Nanobody substitutions against a cupin type-2 domain-containing protein

The binder covers a patch of strands and loops on its target, a cupin type-2 domain-containing protein, where aromatic side chains lie among acidic and basic ones. The binder is a 125-residue nanobody that makes contact through all three CDR loops.

Target sequence: MKIIRSKSFTGDRAWAALDIANMNGITTRLHWTDQPYKWHVNDGEEVFVVLDGQVRMCYREEGVEKETLLEAGDIFYAAVGTEHVARPLGEARILVIETEGSV

Starting nanobody: QVQLVETGGGLVQAGGSLRLSCAASGRTLEYYDVAWFRQAPGTEREFVALIDAFDYIKYADSVKGRFVISRDNDKNMAYLQMNSLKSEDTAIYYCGAYTHPPGTTYYSDSAYKYWGQGTQVTVSS

Predicted structure:
Amino acid sequence: MKIIRSKSFTGDRAWAALDIANMNGITTRLHWTDQPYKWHVNDGEEVFVVLDGQVRMCYREEGVEKETLLEAGDIFYAAVGTEHVARPLGEARILVIETEGSV
Amino acid sequence: QVQLVETGGGLVQAGGSLRLSCAASGRTLEYYDVAWFRQAPGTEREFVALIDAFDYIKYADSVKGRFVISRDNDKNMAYLQMNSLKSEDTAIYYCGAYTHPPGTTYYSDSAYKYWGQGTQVTVSS
Repeated sequence: MKIIRSKSFTGDRAWAALDIANMNGITTRLHWTDQPYKWHVNDGEEVFVVLDGQVRMCYREEGVEKETLLEAGDIFYAAVGTEHVARPLGEARILVIETEGSV
Repeated sequence: QVQLVETGGGLVQAGGSLRLSCAASGRTLEYYDVAWFRQAPGTEREFVALIDAFDYIKYADSVKGRFVISRDNDKNMAYLQMNSLKSEDTAIYYCGAYTHPPGTTYYSDSAYKYWGQGTQVTVSS
């Protein structure tokens, strides 16, 4: 058993992860970042929970580029094939639940 | 799943050079951190080098200045250029990959999920 204080996690590199659990191939990881990710098309389902800070999520729906601000407590769900990029505003701490090894 | 295959090992004289390659299939390495580890007989796997998905690079102190890690995402390859080889570098070299191993443990082999079969490097005096 362990307690993870998400606001205390600071990584030594962008999107540094802390492994929390692997439940039958579904990983739960805490990320720290102060840099944008990369535009990508996910190949597994992803649940993206902002725990601290703010993240500007850029994504495409029906070929139309959209953007929304995610604050602490907000959840972004990406079905397989969702084209998106997460852009933190300053530092952010994010819980990511997804298929092990997926993007 | 990601499948990894190392190549480029062999026998080389001390002071020589070798380039190891890690070829990936199944998924693109673009979003993966790639690390090289090595294992000499009777020892545990030892961290050698990391290149992460954002081109952050880290080396073990024992190889710093002599080895260069790189990647070519277009070819789905990672490389380890080994220069000024010493007998102490004799080992089986493994490439490992995973999506962003924990920042406090990237030097541990337990942080990587996918591994190649290894390639032998032998440095003769």

All structures and outcomes here are model predictions, and none has been checked by experiment. Residues are numbered sequentially along each chain, not by an antibody scheme. Each round makes substitutions in the reference, the best nanobody so far, and is judged against it.

Round 1. R27N+L50F changes a CDR1 arginine that forms a salt bridge with target D43 and a hydrogen bond to the target G101 backbone, and a CDR2 leucine that grazes target R13. The pair is predicted to be harmless but brings no gain, so it is not kept. N27 hydrogen-bonds to target D43 and F50 rests against target R13, perhaps offsetting the lost salt bridge.

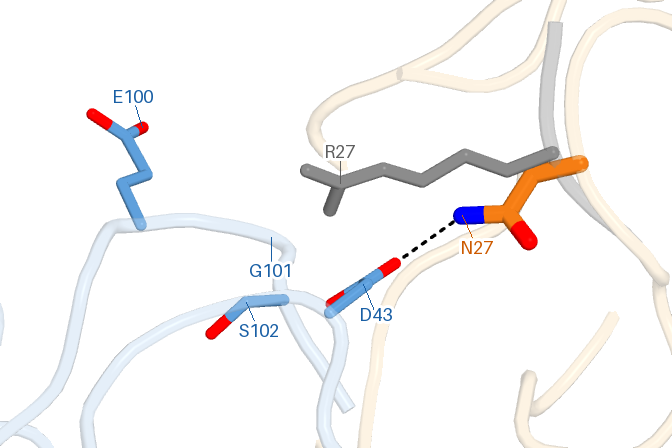
R27N beside target D43, E100, G101 and S102, with the old side chain gray, the new one orange and target residues blue. Here and below, any dashes link polar atoms that lie close in one sampled model; some don't hold up in repeat predictions, and the text doesn't count them.

Round 2. Y98L+P101T alters CDR3, where Y98 lies against target E100 and the P101 backbone hydrogen-bonds to target R13. Predicted affinity is far lower, and the pair is dropped. The nanobody cannot be placed reliably, so no contacts explain the loss.

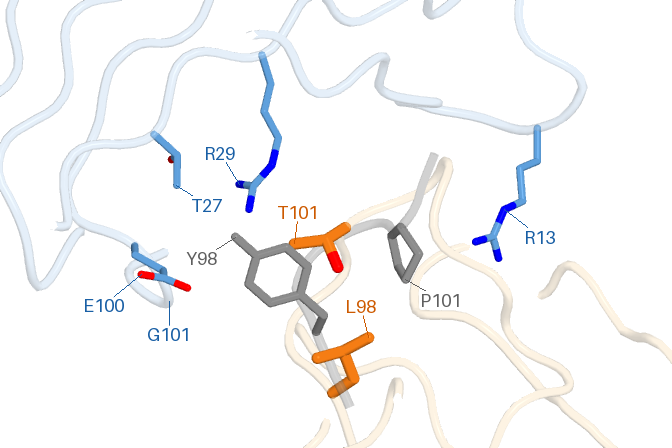
Y98L and P101T near target R13, R29 and E100.

Round 3. Y56W+P102D replaces a CDR2 tyrosine resting on target R13 and a CDR3 proline touching target D19. This design is predicted to bind better and becomes the reference. W56 still covers target R13, while D102 contacts target L18 and D19 and hydrogen-bonds to the latter's backbone. The broader ring or the new bond may outweigh the repulsion between the two aspartates.

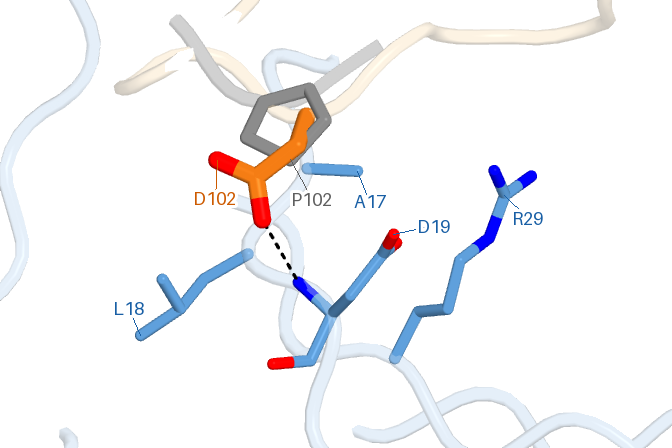
P102D with target A17, L18, D19 and R29.

Round 4. R27K+P101E changes the arginine bonded to target D43 and G101, and the proline near target R13. The combination is predicted to be very harmful and is discarded. K27 keeps the salt bridge, and E101 forms one with target R29 but sits near the like charge of target D19. Binder T99 loses its hydrogen bonds to target R29, and binder Y32 its bond to target G101, suggesting that the new ion pair does not make up for a disturbed network.

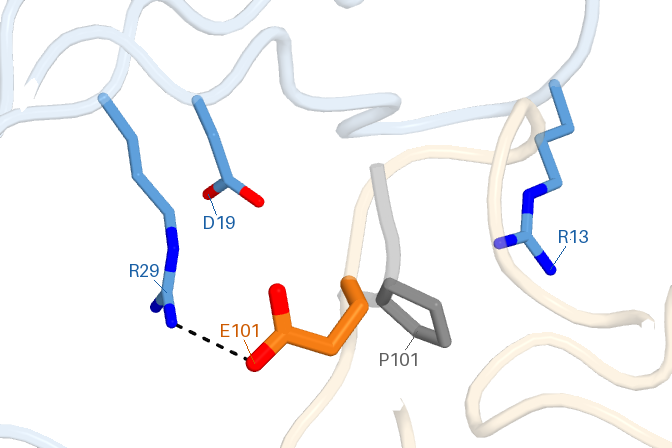
P101E among target R13, D19 and R29.

Round 5. F54P+D102P removes the CDR2 ring nestled against target W15, Y37 and K38, along with the aspartate bonded to the target D19 backbone. The variant is predicted to bind far worse, and the reference stands. No dependable binding mode emerges. Since the starting design accommodates P102, proline at 54 is the stronger suspect.

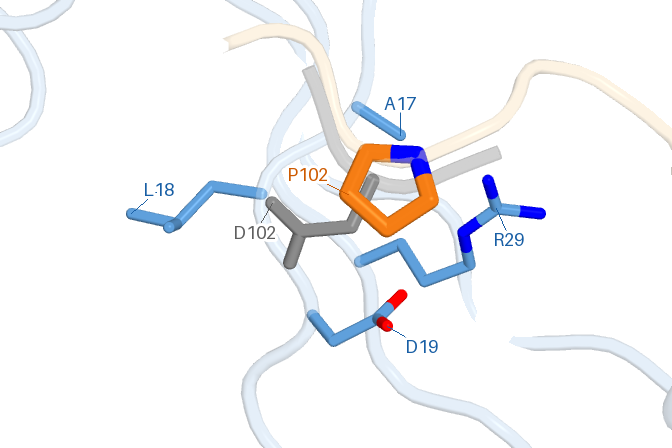
D102P next to target A17, L18, D19 and R29.

Round 6. L50G+F54Y strips away the leucine grazing target R13 and adds a hydroxyl to the ring on target W15, Y37 and K38. Predicted affinity is much lower, so neither is kept. G50 makes no lasting contact, while Y54 touches target W15 and Y37 and hydrogen-bonds to the former, but leaves target K38. The hydroxyl may shift the ring, or glycine may loosen CDR2.

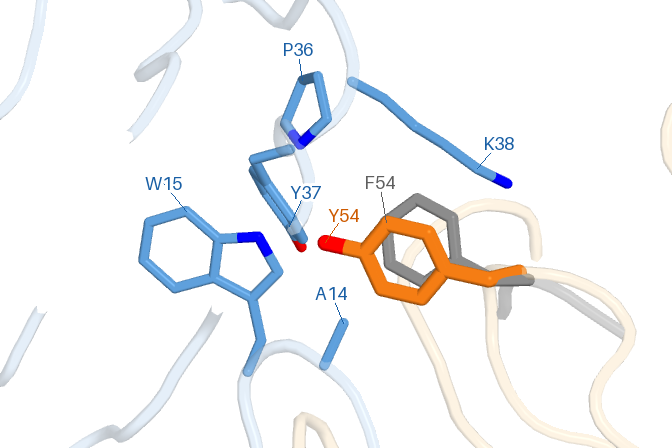
F54Y beside target W15, Y37 and K38.

Round 7. Y31F+F54S changes two rings: Y31 in CDR1 contacts target K38, H40 and V103 and bonds to the target W39 backbone, and F54 covers target W15, Y37 and K38. The pair is predicted to bind much worse and is set aside. F31 loses the hydrogen bond but keeps its packing and adds target Y37, which S54 only brushes. Lost nonpolar contact at 54 is the likelier cause.

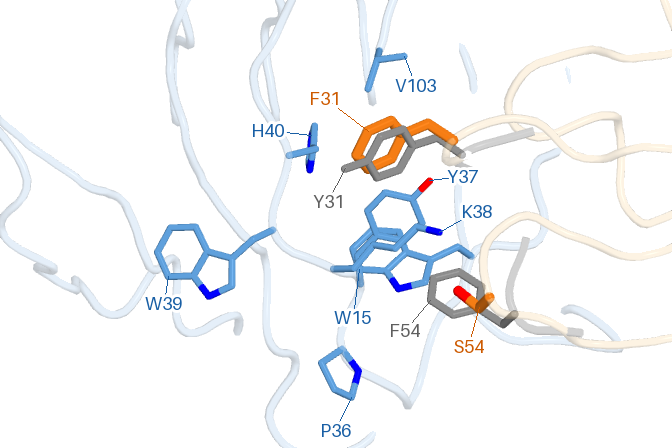
Y31F and F54S with target W15, Y37, K38, W39, H40 and V103.

Round 8. L50F+D52K alters two neighbours of target R13, a leucine that skims it and an aspartate that forms a salt bridge with it. This is predicted to be very harmful, leaving the reference in place. The modelled complex is too uncertain to read. L50F is tolerated in round 1, so repulsion between the new lysine and target R13 is a reasonable inference.

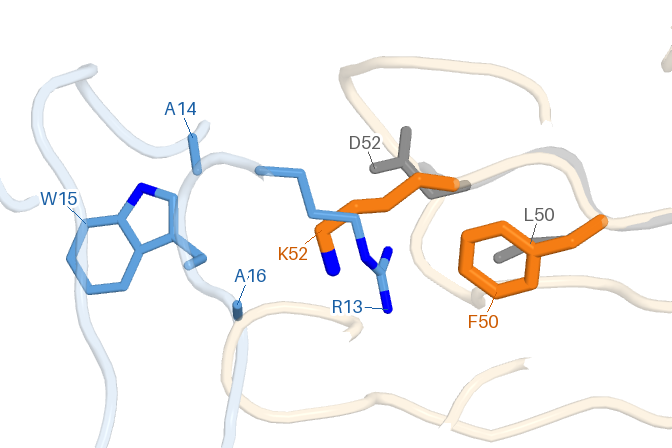
L50F and D52K, overlaid on the earlier design's pose, near target R13, A14, W15 and A16.

Round 9. Y31F+T99R removes the hydroxyl bonded to target W39 and replaces a CDR3 threonine that bonds to target R29 through both backbone and side chain. Predicted affinity is higher, and both substitutions enter the reference. F31 touches target Y37, K38, H40 and V103. R99 keeps the backbone bond, forms a salt bridge with target E98, hydrogen-bonds to target Y37 and the target S102 backbone, and lies against target V103. Arginine's reach and charge plausibly suit this site, though this round cannot separate the two changes.

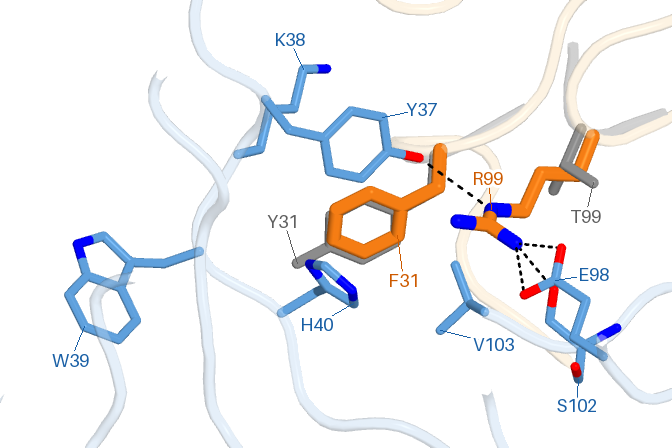
Y31F and T99R among target Y37, K38, H40, E98, S102 and V103.

Round 10. F31W+P101W enlarges the ring on target Y37, K38, H40 and V103 and the proline lightly touching target R13 and A17. The design is predicted to bind far worse and is not retained. W31 keeps the same partners and W101 presses on target R29, while binder R99 loses its contacts with target R29, Y37 and V103. Bulk at 101 probably displaces the neighbouring part of CDR3.

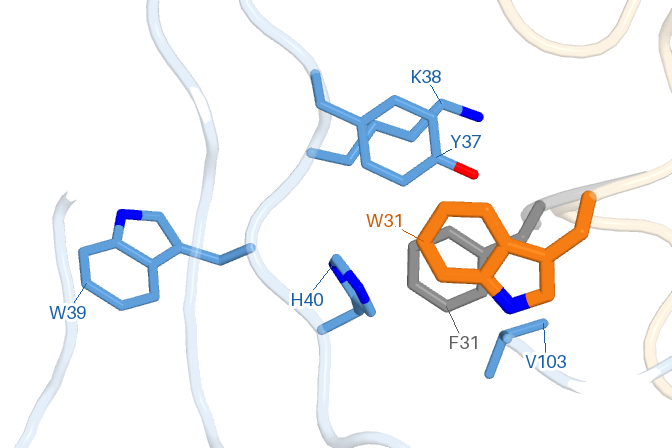
F31W with target Y37, K38, W39, H40 and V103.

Round 11. F31Y returns a hydroxyl to the ring lying on target Y37, K38, H40 and V103. Predicted affinity is about unchanged, and F31 stays. Y31 regains the bond to the target W39 backbone and gives up target Y37. With these rings interchangeable, T99R appears responsible for the gain in round 9, and F54S for the loss in round 7.

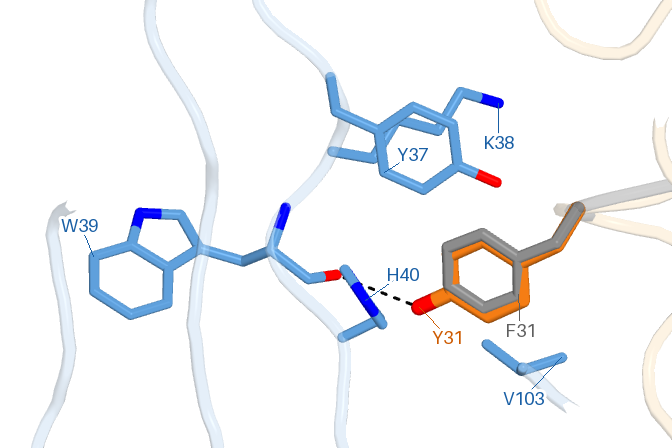
F31Y beside target Y37, K38, W39, H40 and V103.

Round 12. F54E+W56Y puts an acid in place of the ring on target W15, Y37 and K38, and shrinks the ring on target R13. The pair is predicted to be very harmful and is dropped. No trustworthy placement results. The starting design accommodates Y56, so a charge against the target's aromatic patch is the more probable cause.

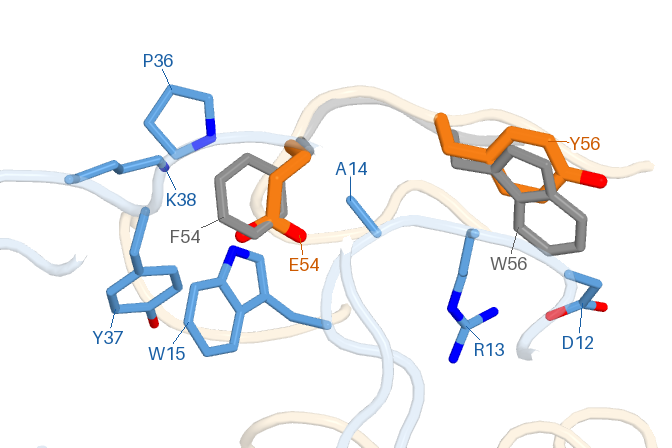
F54E and W56Y near target R13, W15, Y37 and K38.

Round 13. G103Y gives a side chain to a CDR3 glycine that pairs, backbone to backbone, with target A17. The substitution is predicted to be helpful and joins the reference. Y103 preserves that hydrogen bond and lies against target F9, A16, A17 and L18. Covering this nonpolar surface likely outweighs the losses elsewhere, which include the salt bridge from binder D33 to target R13.

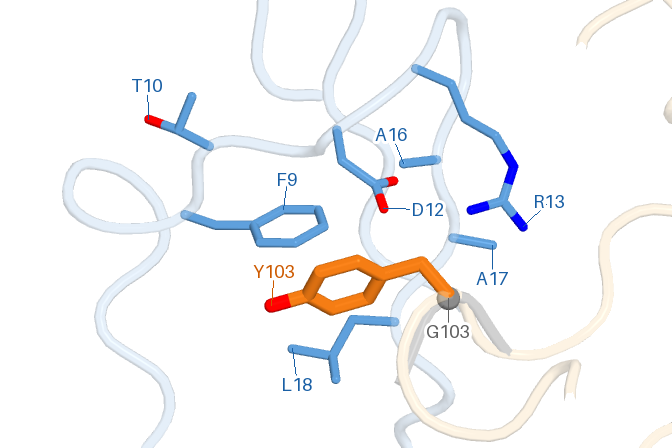
G103Y with target F9, A16, A17 and L18.

Round 14. F31H+F54L replaces one phenylalanine on target K38, H40 and V103 and another on target W15, Y37 and K38. The variant is predicted to bind about as well, and the reference is unchanged. Both new residues keep those partners, and binder H31 adds a hydrogen bond to target Y37. Position 54 seems to need a nonpolar side chain of suitable size, not necessarily a ring.

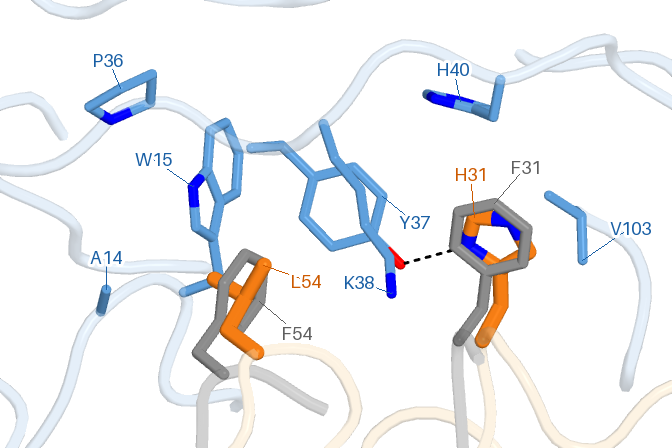
F31H and F54L among target W15, Y37, K38, H40 and V103.

Round 15. Y98H replaces a tyrosine that now hydrogen-bonds to target E100. It is predicted to be harmless, though it is not carried forward. H98 has no stable target contact, while binder D33 regains its salt bridge with target R13. Either the tyrosine's bond matters little or such adjustments compensate.

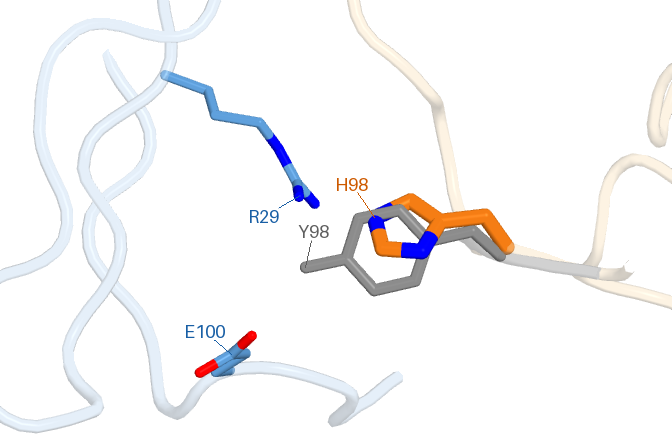
Y98H near target R29 and E100.

Round 16. P101Y+Y106E changes two CDR3 residues that graze target R13, the proline also brushing target A17. Predicted affinity is far lower, and the reference holds. Y101 hydrogen-bonds to target D12, R13 and A17, and E106 forms a salt bridge with target R13 close to the like charge of target D12. Binder H100 loses its bonds to target R29 and Y37, so loop distortion or repulsion may cost more than the new bonds return.

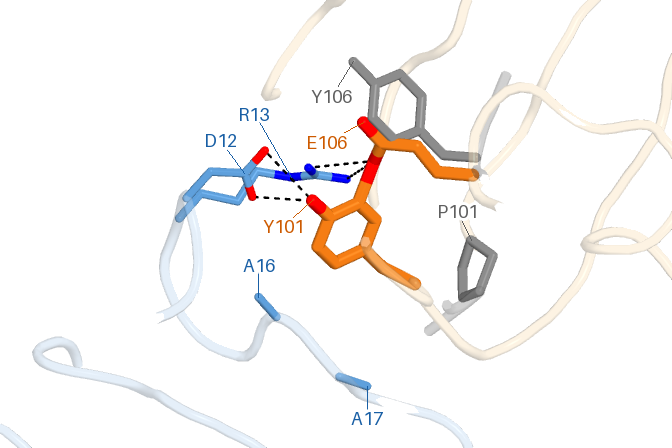
P101Y and Y106E with target D12, R13, A16 and A17.

Round 17. Y98R+D102A replaces the tyrosine bonded to target E100 and the aspartate bonded to the target D19 backbone. The design is predicted to bind much worse and is discarded. It settles into no reliable position, leaving the cause unresolved.

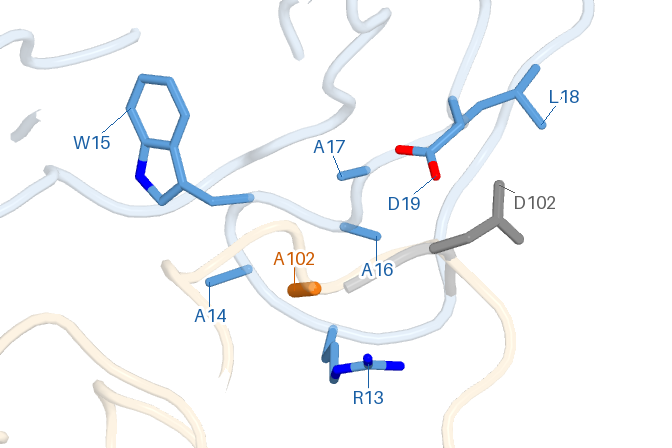
D102A, overlaid on the earlier design's pose, beside target A17, L18 and D19.

The best design overall comes from round 13 and carries Y31F+Y56W+T99R+P102D+G103Y. It is predicted to bind far better than the starting nanobody, and its interface is modelled with confidence.

Final nanobody: QVQLVETGGGLVQAGGSLRLSCAASGRTLEFYDVAWFRQAPGTEREFVALIDAFDWIKYADSVKGRFVISRDNDKNMAYLQMNSLKSEDTAIYYCGAYRHPDYTTYYSDSAYKYWGQGTQVTVSS

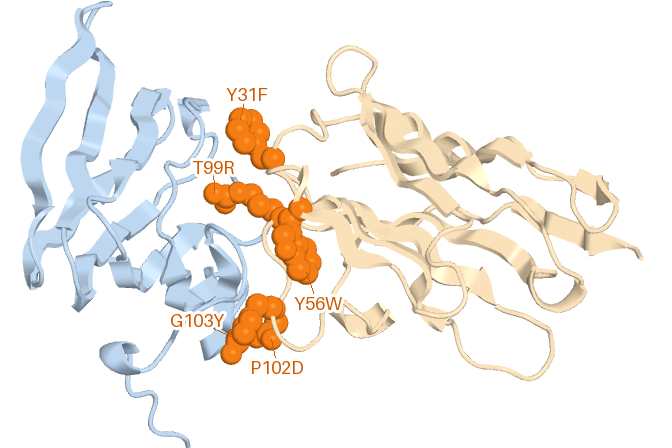
The final complex, with the target pale blue, the binder pale orange and side chains that differ from the start as orange spheres.

The predictions favor a binder whose CDR3 reaches two different surfaces: arginine at 99 for the polar site around target Y37, E98 and S102, and tyrosine at 103 for the nonpolar patch of target F9, A16, A17 and L18. Binder W56 and D102 are favored as a pair, with their separate shares unknown. Position 54 appears to need phenylalanine or leucine against target W15, Y37 and K38, and position 52 is best left acidic opposite target R13. Position 31 accepts phenylalanine, tyrosine or, alongside L54, histidine, and position 98 tolerates histidine.

The predictions disfavor proline, serine, glutamate and possibly tyrosine at 54, lysine at 52, and perhaps leucine or arginine at 98. They also favor keeping binder P101 despite its light contact: every design replacing it is predicted to bind far worse, and wherever contacts can be read, a neighbouring binder residue loses a hydrogen bond to target R29. All these cautions come from paired substitutions, so the blame on any one position remains an inference.